The target was ribonuclease 3 from Pseudomonadota, or possibly one domain of it, with the sequence: MPAELRELLGYNFADEELLTTALTHRSTGDASNYERLEFLGDRVLGLVIADLLIDAFPNEPEGDLSRRFHALVRRETLAEIARTAGFAPHIRMGEPEVESGERENDAILADIFESLLGAVYLDGGLAPVRVVVERYFGEALHATVEPPQDAKTSLQEWTQARGGNLPVYKLIGRKGPDHAPVFTVSVSVGPSSAAEGTGSSKRAAEQEAAANMLANLGDD

The starting design was a 63-residue helical minibinder: MVTPAQKASIYYTYEAFADAYDAGEGGYTDEDYDAATQRQLYAYMNPEGIDDLYSFIDRLRRR

Folding the sequences together gives this model.
């Protein structure tokens, strides 16, 4: 077992074939790959995350816990954890897939993280799985308490506090090459209030338009 | 009103979709994006809209 993987997981496998299988993409053609372990790991992760949420937020109702749960176990979340943890270089896959950049594929990274948890569970039970999950989810578990306050949301709250309708965004321009576009968006709040923003994406332009609108409304 | 956890969940769910739209991935149209944005903003005020947002985005990914 590579010393690096032991340090990343915080777990020392008794059956190292489980670890190898958990890291093996089907593109290798090997008889065993991560898919069965991923199936198991999905359920094991869900159990451990639910247990952690119950402990951390004892006064929250089921609906809020469920929403936290779904945000934490989404493909995008799991992929980012796996990427940041440094598991990507250890994934075994076919040469064409490596050359096409599949080590950075979100679906594969998420599957690998789940398969590793499945392997830890089969080798050592739930206690070591909980340790691994706490290592990688500790900050994420609590970071979902307050999202970044963005301008589109702030403008929405501003208008609703005053009985207004939803702000209306309109794309009014797109220029530049496909890999470096510049978008221009307008936002309106009522019949005589408008602001514009630009950005490298439609959404970034919307955020700037909303921020400019908030600045204009605050002057009044 | 939505809780902080609900706001985070709405935010990250919409962000992942919007990033894909911005990159031209998934074949999403401007109409798909505008409909998702409207649902996201509604869900921030109305917790009953959260499941509709998630279902809408999930349906778009499956098309």
């Amino acid at each position: 077992m590579p010393a690096e993987l032991r340090e990343l997981l915080g777990y020392n496998f008794a059956d190292e074939e489980l670890l190898t299988t958990a890291l093996t993409h089907r593109s290798t053609g090997d008889a065993s790959n991560y898919e069965r372990l991923e199936f198991l790991g999905d359920r094991v992760l869900g159990l451990v995350i639910a247990d952690l949420l119950i402990d951390a937020f004892p006064n929250e109702p089921e609906g809020d816990l469920s929403r936290r749960f779904h945000a934490l176990v989404r493909r995008e979340t799991l992929a980012e954890i796996a990427r940041t943890a440094g598991f990507a270089p250890h994934i075994r896959m076919g040469e064409p897939e490596v050359e096409s950049g599949e080590r950075e594929n979100d679906a594969i990274l998420a599957d690998i993280f789940e398969s590793l948890l499945g392997a830890v569970y089969l080798d050592g039970g739930l206690a070591p799985v909980r340790v691994v999950v706490e290592r990688y989810f500790g900050e994420a578990l609590h970071a979902t308490v307050e999202p970044p306050q963005d301008a589109k949301t702030s403008l929405q709250e501003w208008t609703q506090a005053r009985g207004g309708n939803l702000p209306v965004y309109k794309l009014i321009g797109r220029k530049g090459p496909d890999h470096a576009p510049v978008f221009t968006v307008s936002v309106s709040v009522g019949p005589s209030s408008a602001a514009e923003g630009t950005g490298s994406s439609k959404r970034a332009a919307e955020q700037e338009a909303a921020a400019n609108m908030l600045a204009n409304l605050g002057d009044d | 009103m939505v809780t902080p956890a609900q706001k985070a969940s709405i935010y990250y769910t919409y962000e992942a979709f919007a990033d894909a739209y911005d990159a031209g991935e998934g074949g999403y149209t401007d109409e798909d994006y505008d409909a998702a944005t409207q649902r996201q903003l509604y869900a921030y005020m109305n917790p009953e809209g959260i499941d509709d947002l998630y279902s809408f985005i999930d349906r778009l990914r499956r098309r």

The target site comprised a loop from V145 to D150, a helical stretch bearing K152, T153, Q156, E157 and Q160, and a patch formed by S201, K202, R203 and E206, with R67 and Y169 also contributing. Every residue cited with a number above 63 is the target's, and the rest are the binder's. All structures and effects on binding were computed, not measured. Each mutant was built on, and compared with, the best design so far, called the reference. At first this was the starting design, which had no reliable pose and hence no assignable contacts.

The first mutant, Y21W/P47I, enlarged an aromatic residue in helix 1 and removed a proline from helix 3. Its predicted affinity was lower. It too lacked a dependable pose, so contacts could not explain the decline.

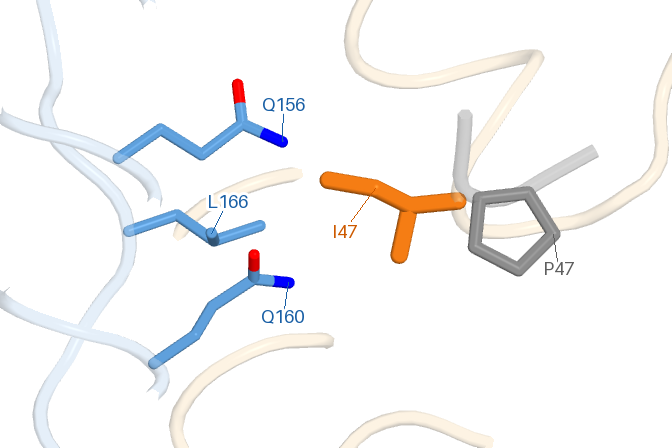
P47I near Q156, Q160 and L166, with the old binder overlaid on the new pose; close-ups show old side chains in gray, new ones in orange and target residues in blue. Here and below, any dashes link polar atoms that lie close in one sampled model; only those that persist from model to model count as bonds in the text.

A18T/D22E added a hydroxyl group and lengthened an acid, both in helix 1. Predicted affinity was essentially unchanged. T18 lay against R203 and hydrogen-bonded to it, while E22 rested on the same arginine and bonded to its backbone and to S201. These contacts brought no net advantage, and the edits were not retained.

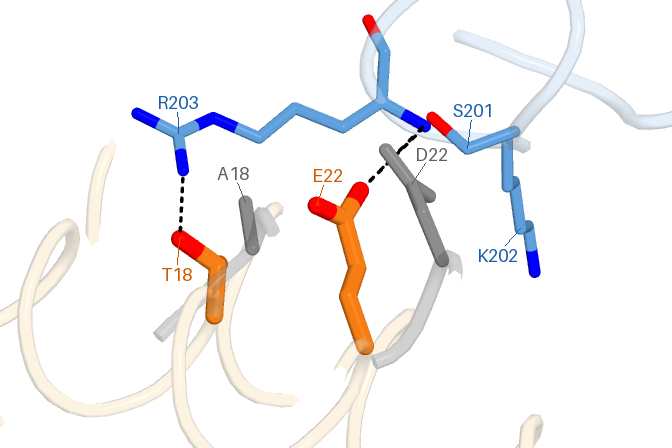
A18T and D22E beside S201, K202 and R203.

Y14F/E15Q removed a hydroxyl and a negative charge from the middle of helix 1. The mutant was comparable to the reference by the score and was set aside. F14 only grazed K152, and Q15 formed a hydrogen bond to R203, apparently too little to matter.

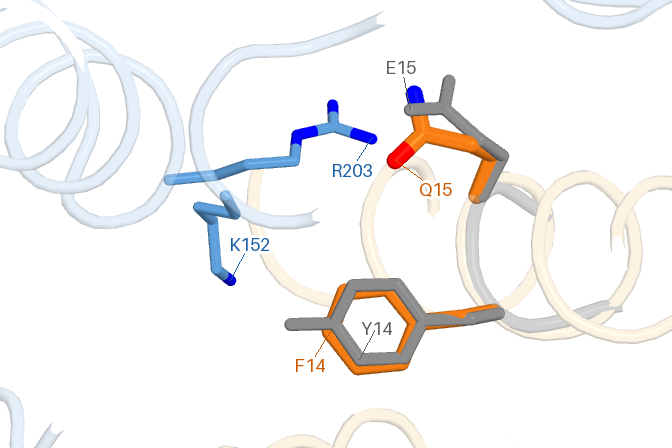
Y14F and E15Q with K152 and R203, the old binder overlaid on the new pose.

A8Q/P47K introduced long polar side chains into helices 1 and 3. The pair was expected to hurt binding. No convincing pose emerged, leaving the cause unknown.

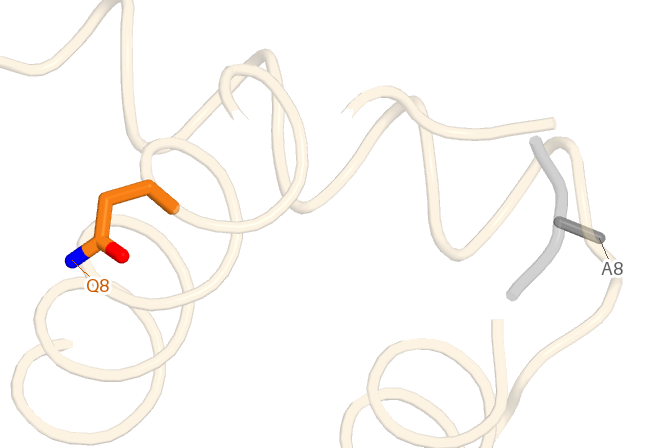
A8Q in an overlay of the old binder on the new pose, with no target residue near enough to draw.

In T13S/A18K, helix 1 lost a methyl group at one position and gained a positive charge at another. This mutant was inferior by the score, and its placement was uncertain. A lysine at 18 might be repelled by R203, which T18 had contacted, but this was conjecture.

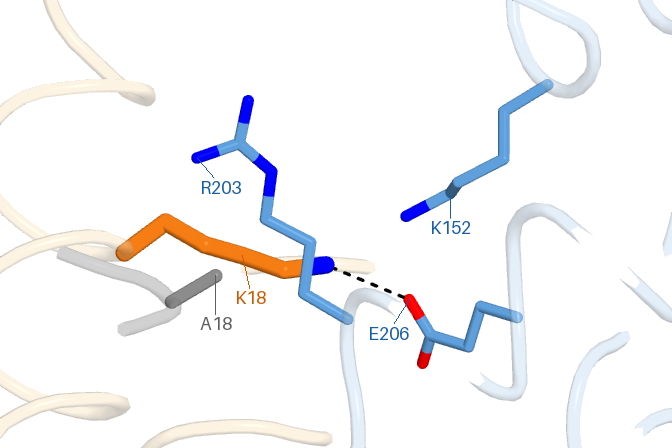
A18K with K152, R203 and E206.

S9N/Y33P placed an amide in helix 1 and exchanged an aromatic ring in helix 2 for proline. Predicted affinity fell, again without a trustworthy pose. Proline lacks the backbone NH used in helical hydrogen bonding and may have disturbed helix 2.

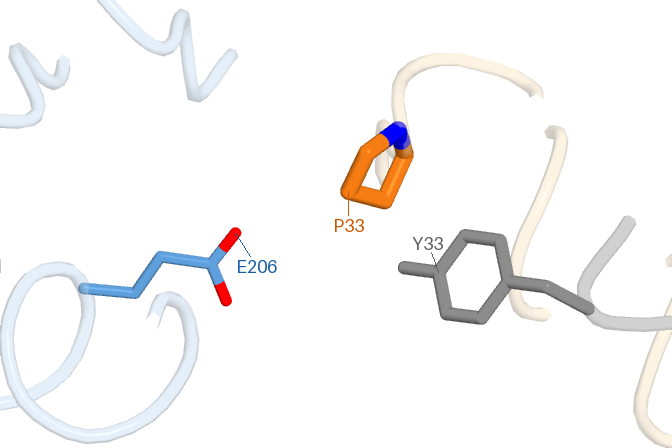
Y33P near E206, the old binder overlaid on the new pose.

P4W/A5E put a large aromatic residue and an acid at the start of helix 1. Predicted affinity was higher, and the mutant became the reference. W4 packed against E146 and P147, whereas E5 only brushed D64 and R67. An indole ring suits the nonpolar surface of a proline and plausibly anchored this end of the helix, although the two edits were not separated.

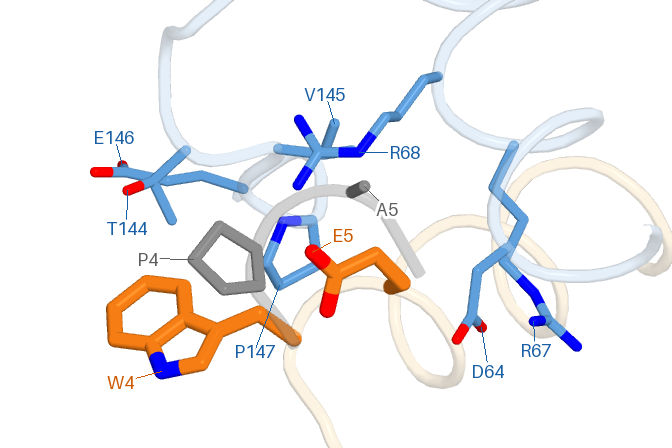
P4W and A5E with D64, R67, E146 and P147.

A18S/Y42D altered an alanine that now rested on R203 and a helix 2 tyrosine in marginal contact with L166. The mutant was far inferior by the score and could not be placed reliably. Serine's weaker helix propensity or the loss of the aromatic ring might have been responsible, but such modest contacts did not account for so large a drop.

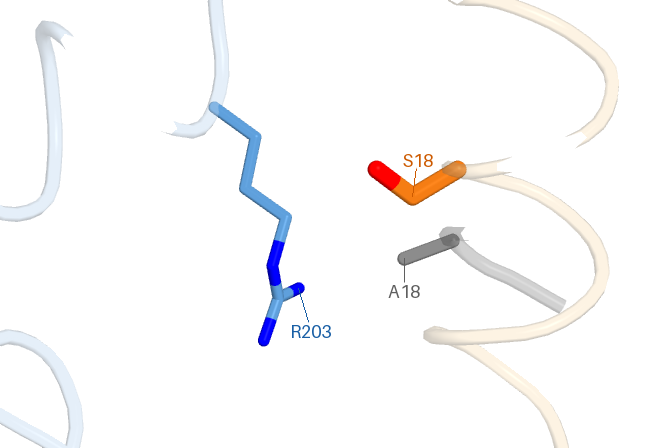
A18S beside R203.

E5D/T37D shortened the acid near D64 and R67 and replaced a helix 2 threonine that skimmed K152. These edits were expected to hurt, and the pose became uncertain. Aspartate is a poor helix former, which could have outweighed any attraction to the nearby basic residues.

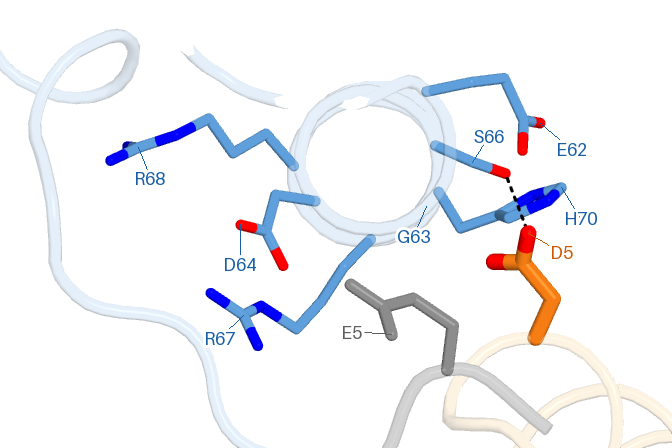
E5D among D64, R67, R68 and H70.

E5R/Y12V reversed the charge at that same lightly engaged position and removed a ring that lay on R74 and P148. Predicted affinity was lower, with no well-defined pose. Arginine could have been repelled by R67, and valine probably covered less of the proline.

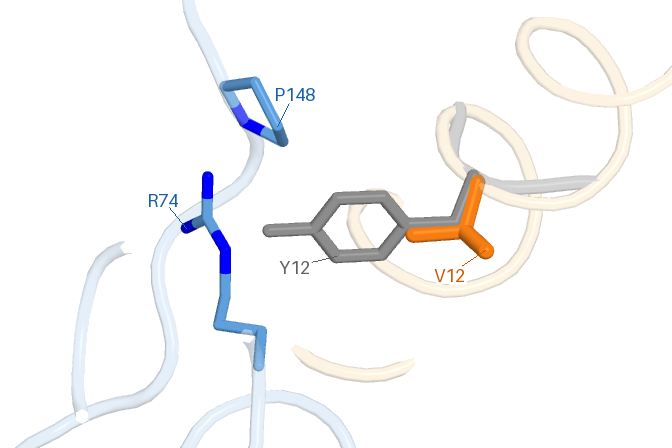
Y12V with R74 and P148, the mutant overlaid on the reference pose.

Y12H/L41A substituted the same tyrosine and truncated a helix 2 leucine that packed against Q156. Predicted affinity was much lower, and no reliable pose remained. Both replacements were smaller and less hydrophobic, so each helix may have lost a point of support.

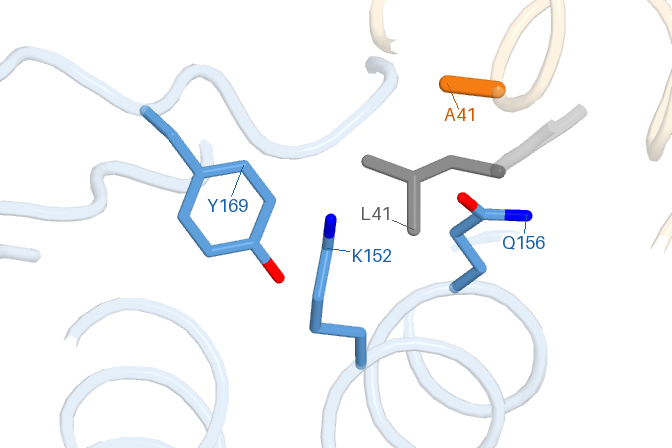
L41A with K152, Q156 and Y169.

Q40F/S55A replaced a helix 2 glutamine that scarcely reached T153 and a helix 3 serine with no persistent target contact. The mutant was far superior by the score and was adopted as the reference. F40 packed on T153, while W4 gained contact with T144 and Y12 with V145. The phenyl ring probably offered the threonine methyl group a better nonpolar partner. A55 stayed clear of the target, though it may have contributed by stabilizing its helix.

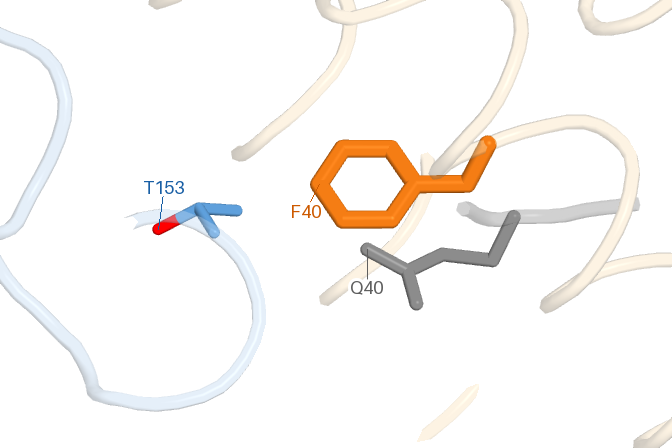
Q40F beside T153.

A8N/T37W changed an alanine lying on P147 and the threonine at the edge of K152. The combination was expected to hurt considerably, and the model no longer settled on a pose. Asparagine favors helices much less than alanine does, and tryptophan may have crowded the interface.

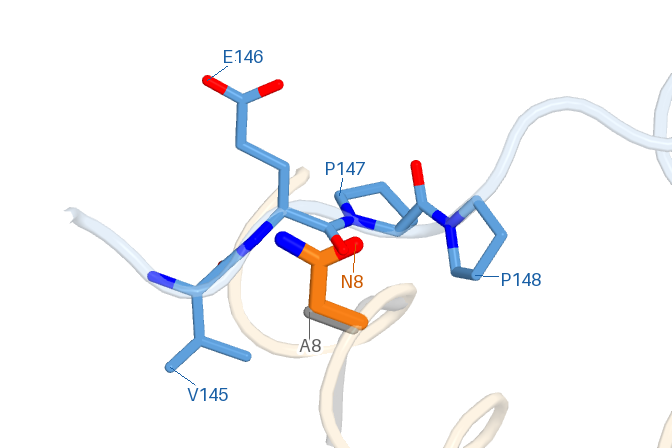
A8N with V145, E146, P147 and P148, the mutant overlaid on the reference pose.

Y11R/E15K made two helix 1 positions basic. Y11 had packed on P148, D150 and T153 and hydrogen-bonded to D150. E15, although close to the like-charged E76, had formed a salt bridge with R74 and had packed against and hydrogen-bonded to H70. Predicted affinity dropped sharply, and the binder shifted. R11 merely grazed D150 and T153, as K15 did Q149 and R203. Y44 gained a hydrogen bond to E157, but W4 left T144, and both W4 and K7 left P147. The likely causes were the loss of a broad ring against the loop and a positive charge placed near arginines.

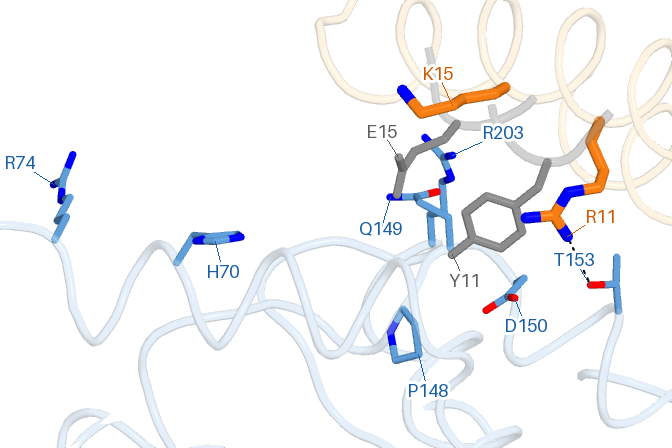
Y11R and E15K with H70, R74, P148, D150, T153 and R203.

A8E/L53A exchanged the alanine on P147 for an acid and trimmed a helix 3 leucine that had no lasting contact with the target. The edits were expected to help, and this mutant became the reference. E8 packed on P148, while A53 remained away from the target. W4 gained contact with R67, E5 formed a salt bridge to it, and Y11 reached Q149. In exchange, the W4 contact with T144, the K7 salt bridge to E157 and the Y11 hydrogen bond to D150 were lost. Helix 1 appeared to have reseated favorably, but neither edit could be credited alone, particularly as the similarly sized glutamine at 8 had featured in an inferior mutant.

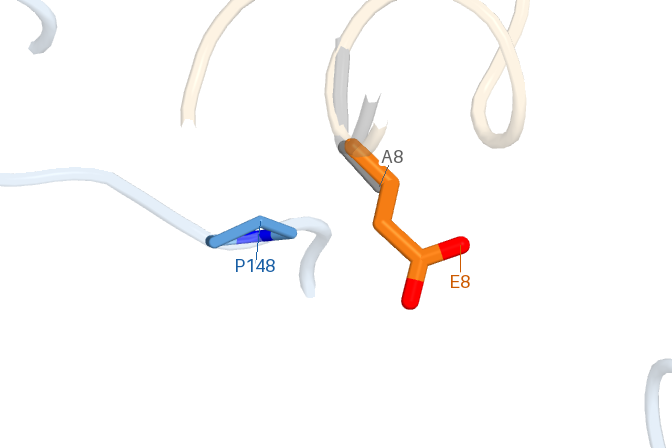
A8E beside P148, the old binder overlaid on the new pose.

D34A/L41V shortened two helix 2 residues. D34 had formed a salt bridge with K202, albeit near the acidic E206, and L41 had packed on K152, T153 and Q156. Predicted affinity was far lower. A34 made no consistent contact, and V41 kept K152 and Q156 but lost T153. Y11 also left T153, and D22 lost its packing and salt bridge with R203. New hydrogen bonds from Y14 to K152 and Y21 to K202, along with E15 packing on R203, did not compensate. The missing ion pairs and reduced coverage of T153 probably explained the decline.

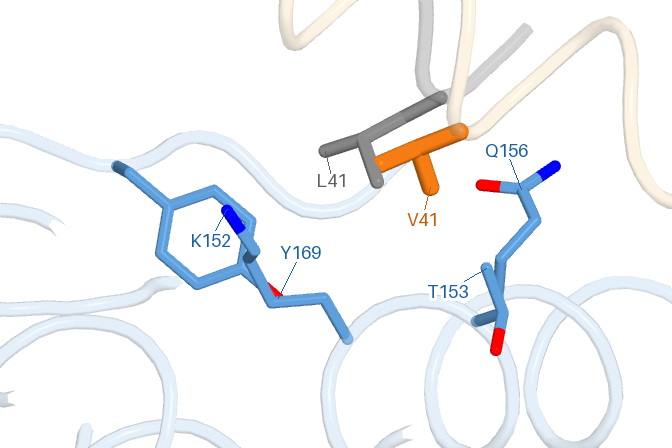
L41V with K152, T153, Q156 and Y169.

Y11V/Y44D removed a tyrosine from each of the first two helices. Y11 had spanned P148, Q149, D150 and T153, while Y44 had lain on T153 and hydrogen-bonded to the P148 backbone. The mutant was markedly inferior by the score and had no credible pose. Neither short side chain was likely to fill the space of a ring, and D44 might also have been repelled by D150 or E157.

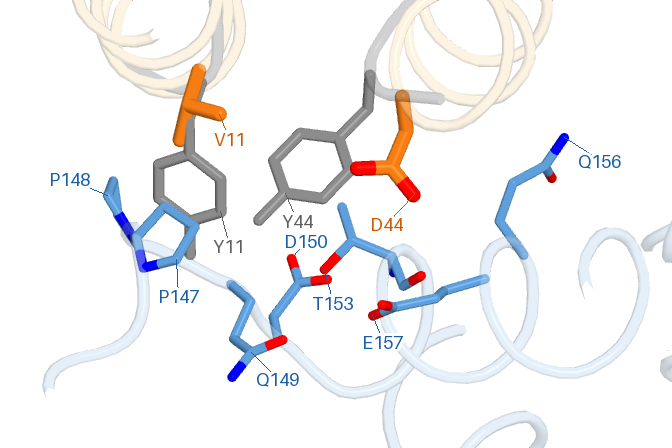
Y11V and Y44D with P148, D150, T153 and E157, the mutant overlaid on the reference pose.

D22Q/D34Y neutralized the aspartate that rested on and paired with R203, together with the one paired with K202. Predicted affinity was greatly reduced, and the binder could not be placed with confidence. As with D34A/L41V, the result suggested that this basic patch needed acidic partners.

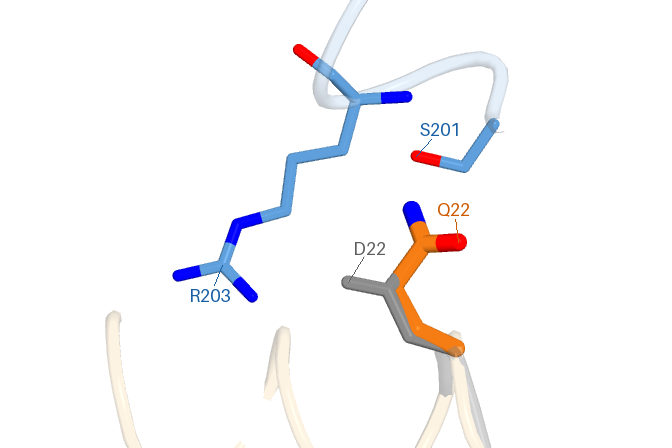
D22Q with S201 and R203, the mutant overlaid on the reference pose.

The best design overall carried P4W/A5E/A8E/Q40F/L53A/S55A. Its predicted affinity was far higher than that of the starting design, and its interface was modelled with confidence. Its sequence was: MVTWEQKESIYYTYEAFADAYDAGEGGYTDEDYDAATQRFLYAYMNPEGIDDAYAFIDRLRRR

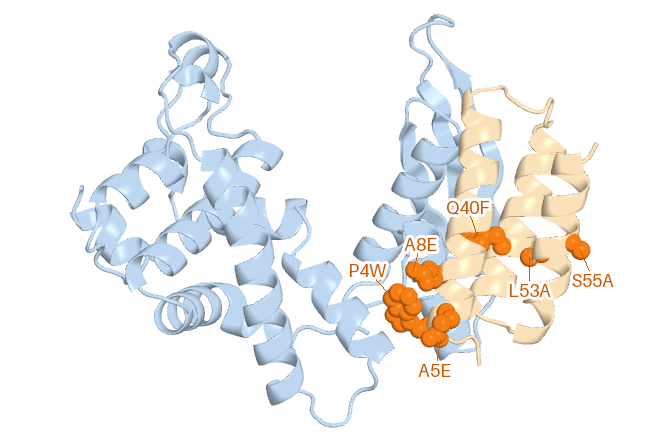
The final complex, with the target in pale blue, the binder in pale orange and side chains differing from the start as orange spheres.

The predictions favored a binder that met this target with helices 1 and 2. Along the loop, they favored aromatic rings at 4, 11 and 12 to cover P147 and P148, accompanied by K7 and E8. Around T153 and Q156, they favored substantial hydrophobic or aromatic side chains, namely F40, L41 and Y44, with M45 and N46 extending the interface to Q160. The basic residues were best matched by acids: E5 for R67, E15, D19 and D22 for R203, and D34 for K202. A18 also rested on R203, and Y33 lay across this patch while hydrogen-bonding to K152 and E206.

Because edits came in pairs, individual preferences remained inferences. With that caveat, the predictions argued against replacing the rings at 11, 12 and 44, shortening L41, neutralizing D22 and D34, placing positive charge at 5, 15 or 18, and introducing poor helix formers such as proline, aspartate or asparagine into the binding helices.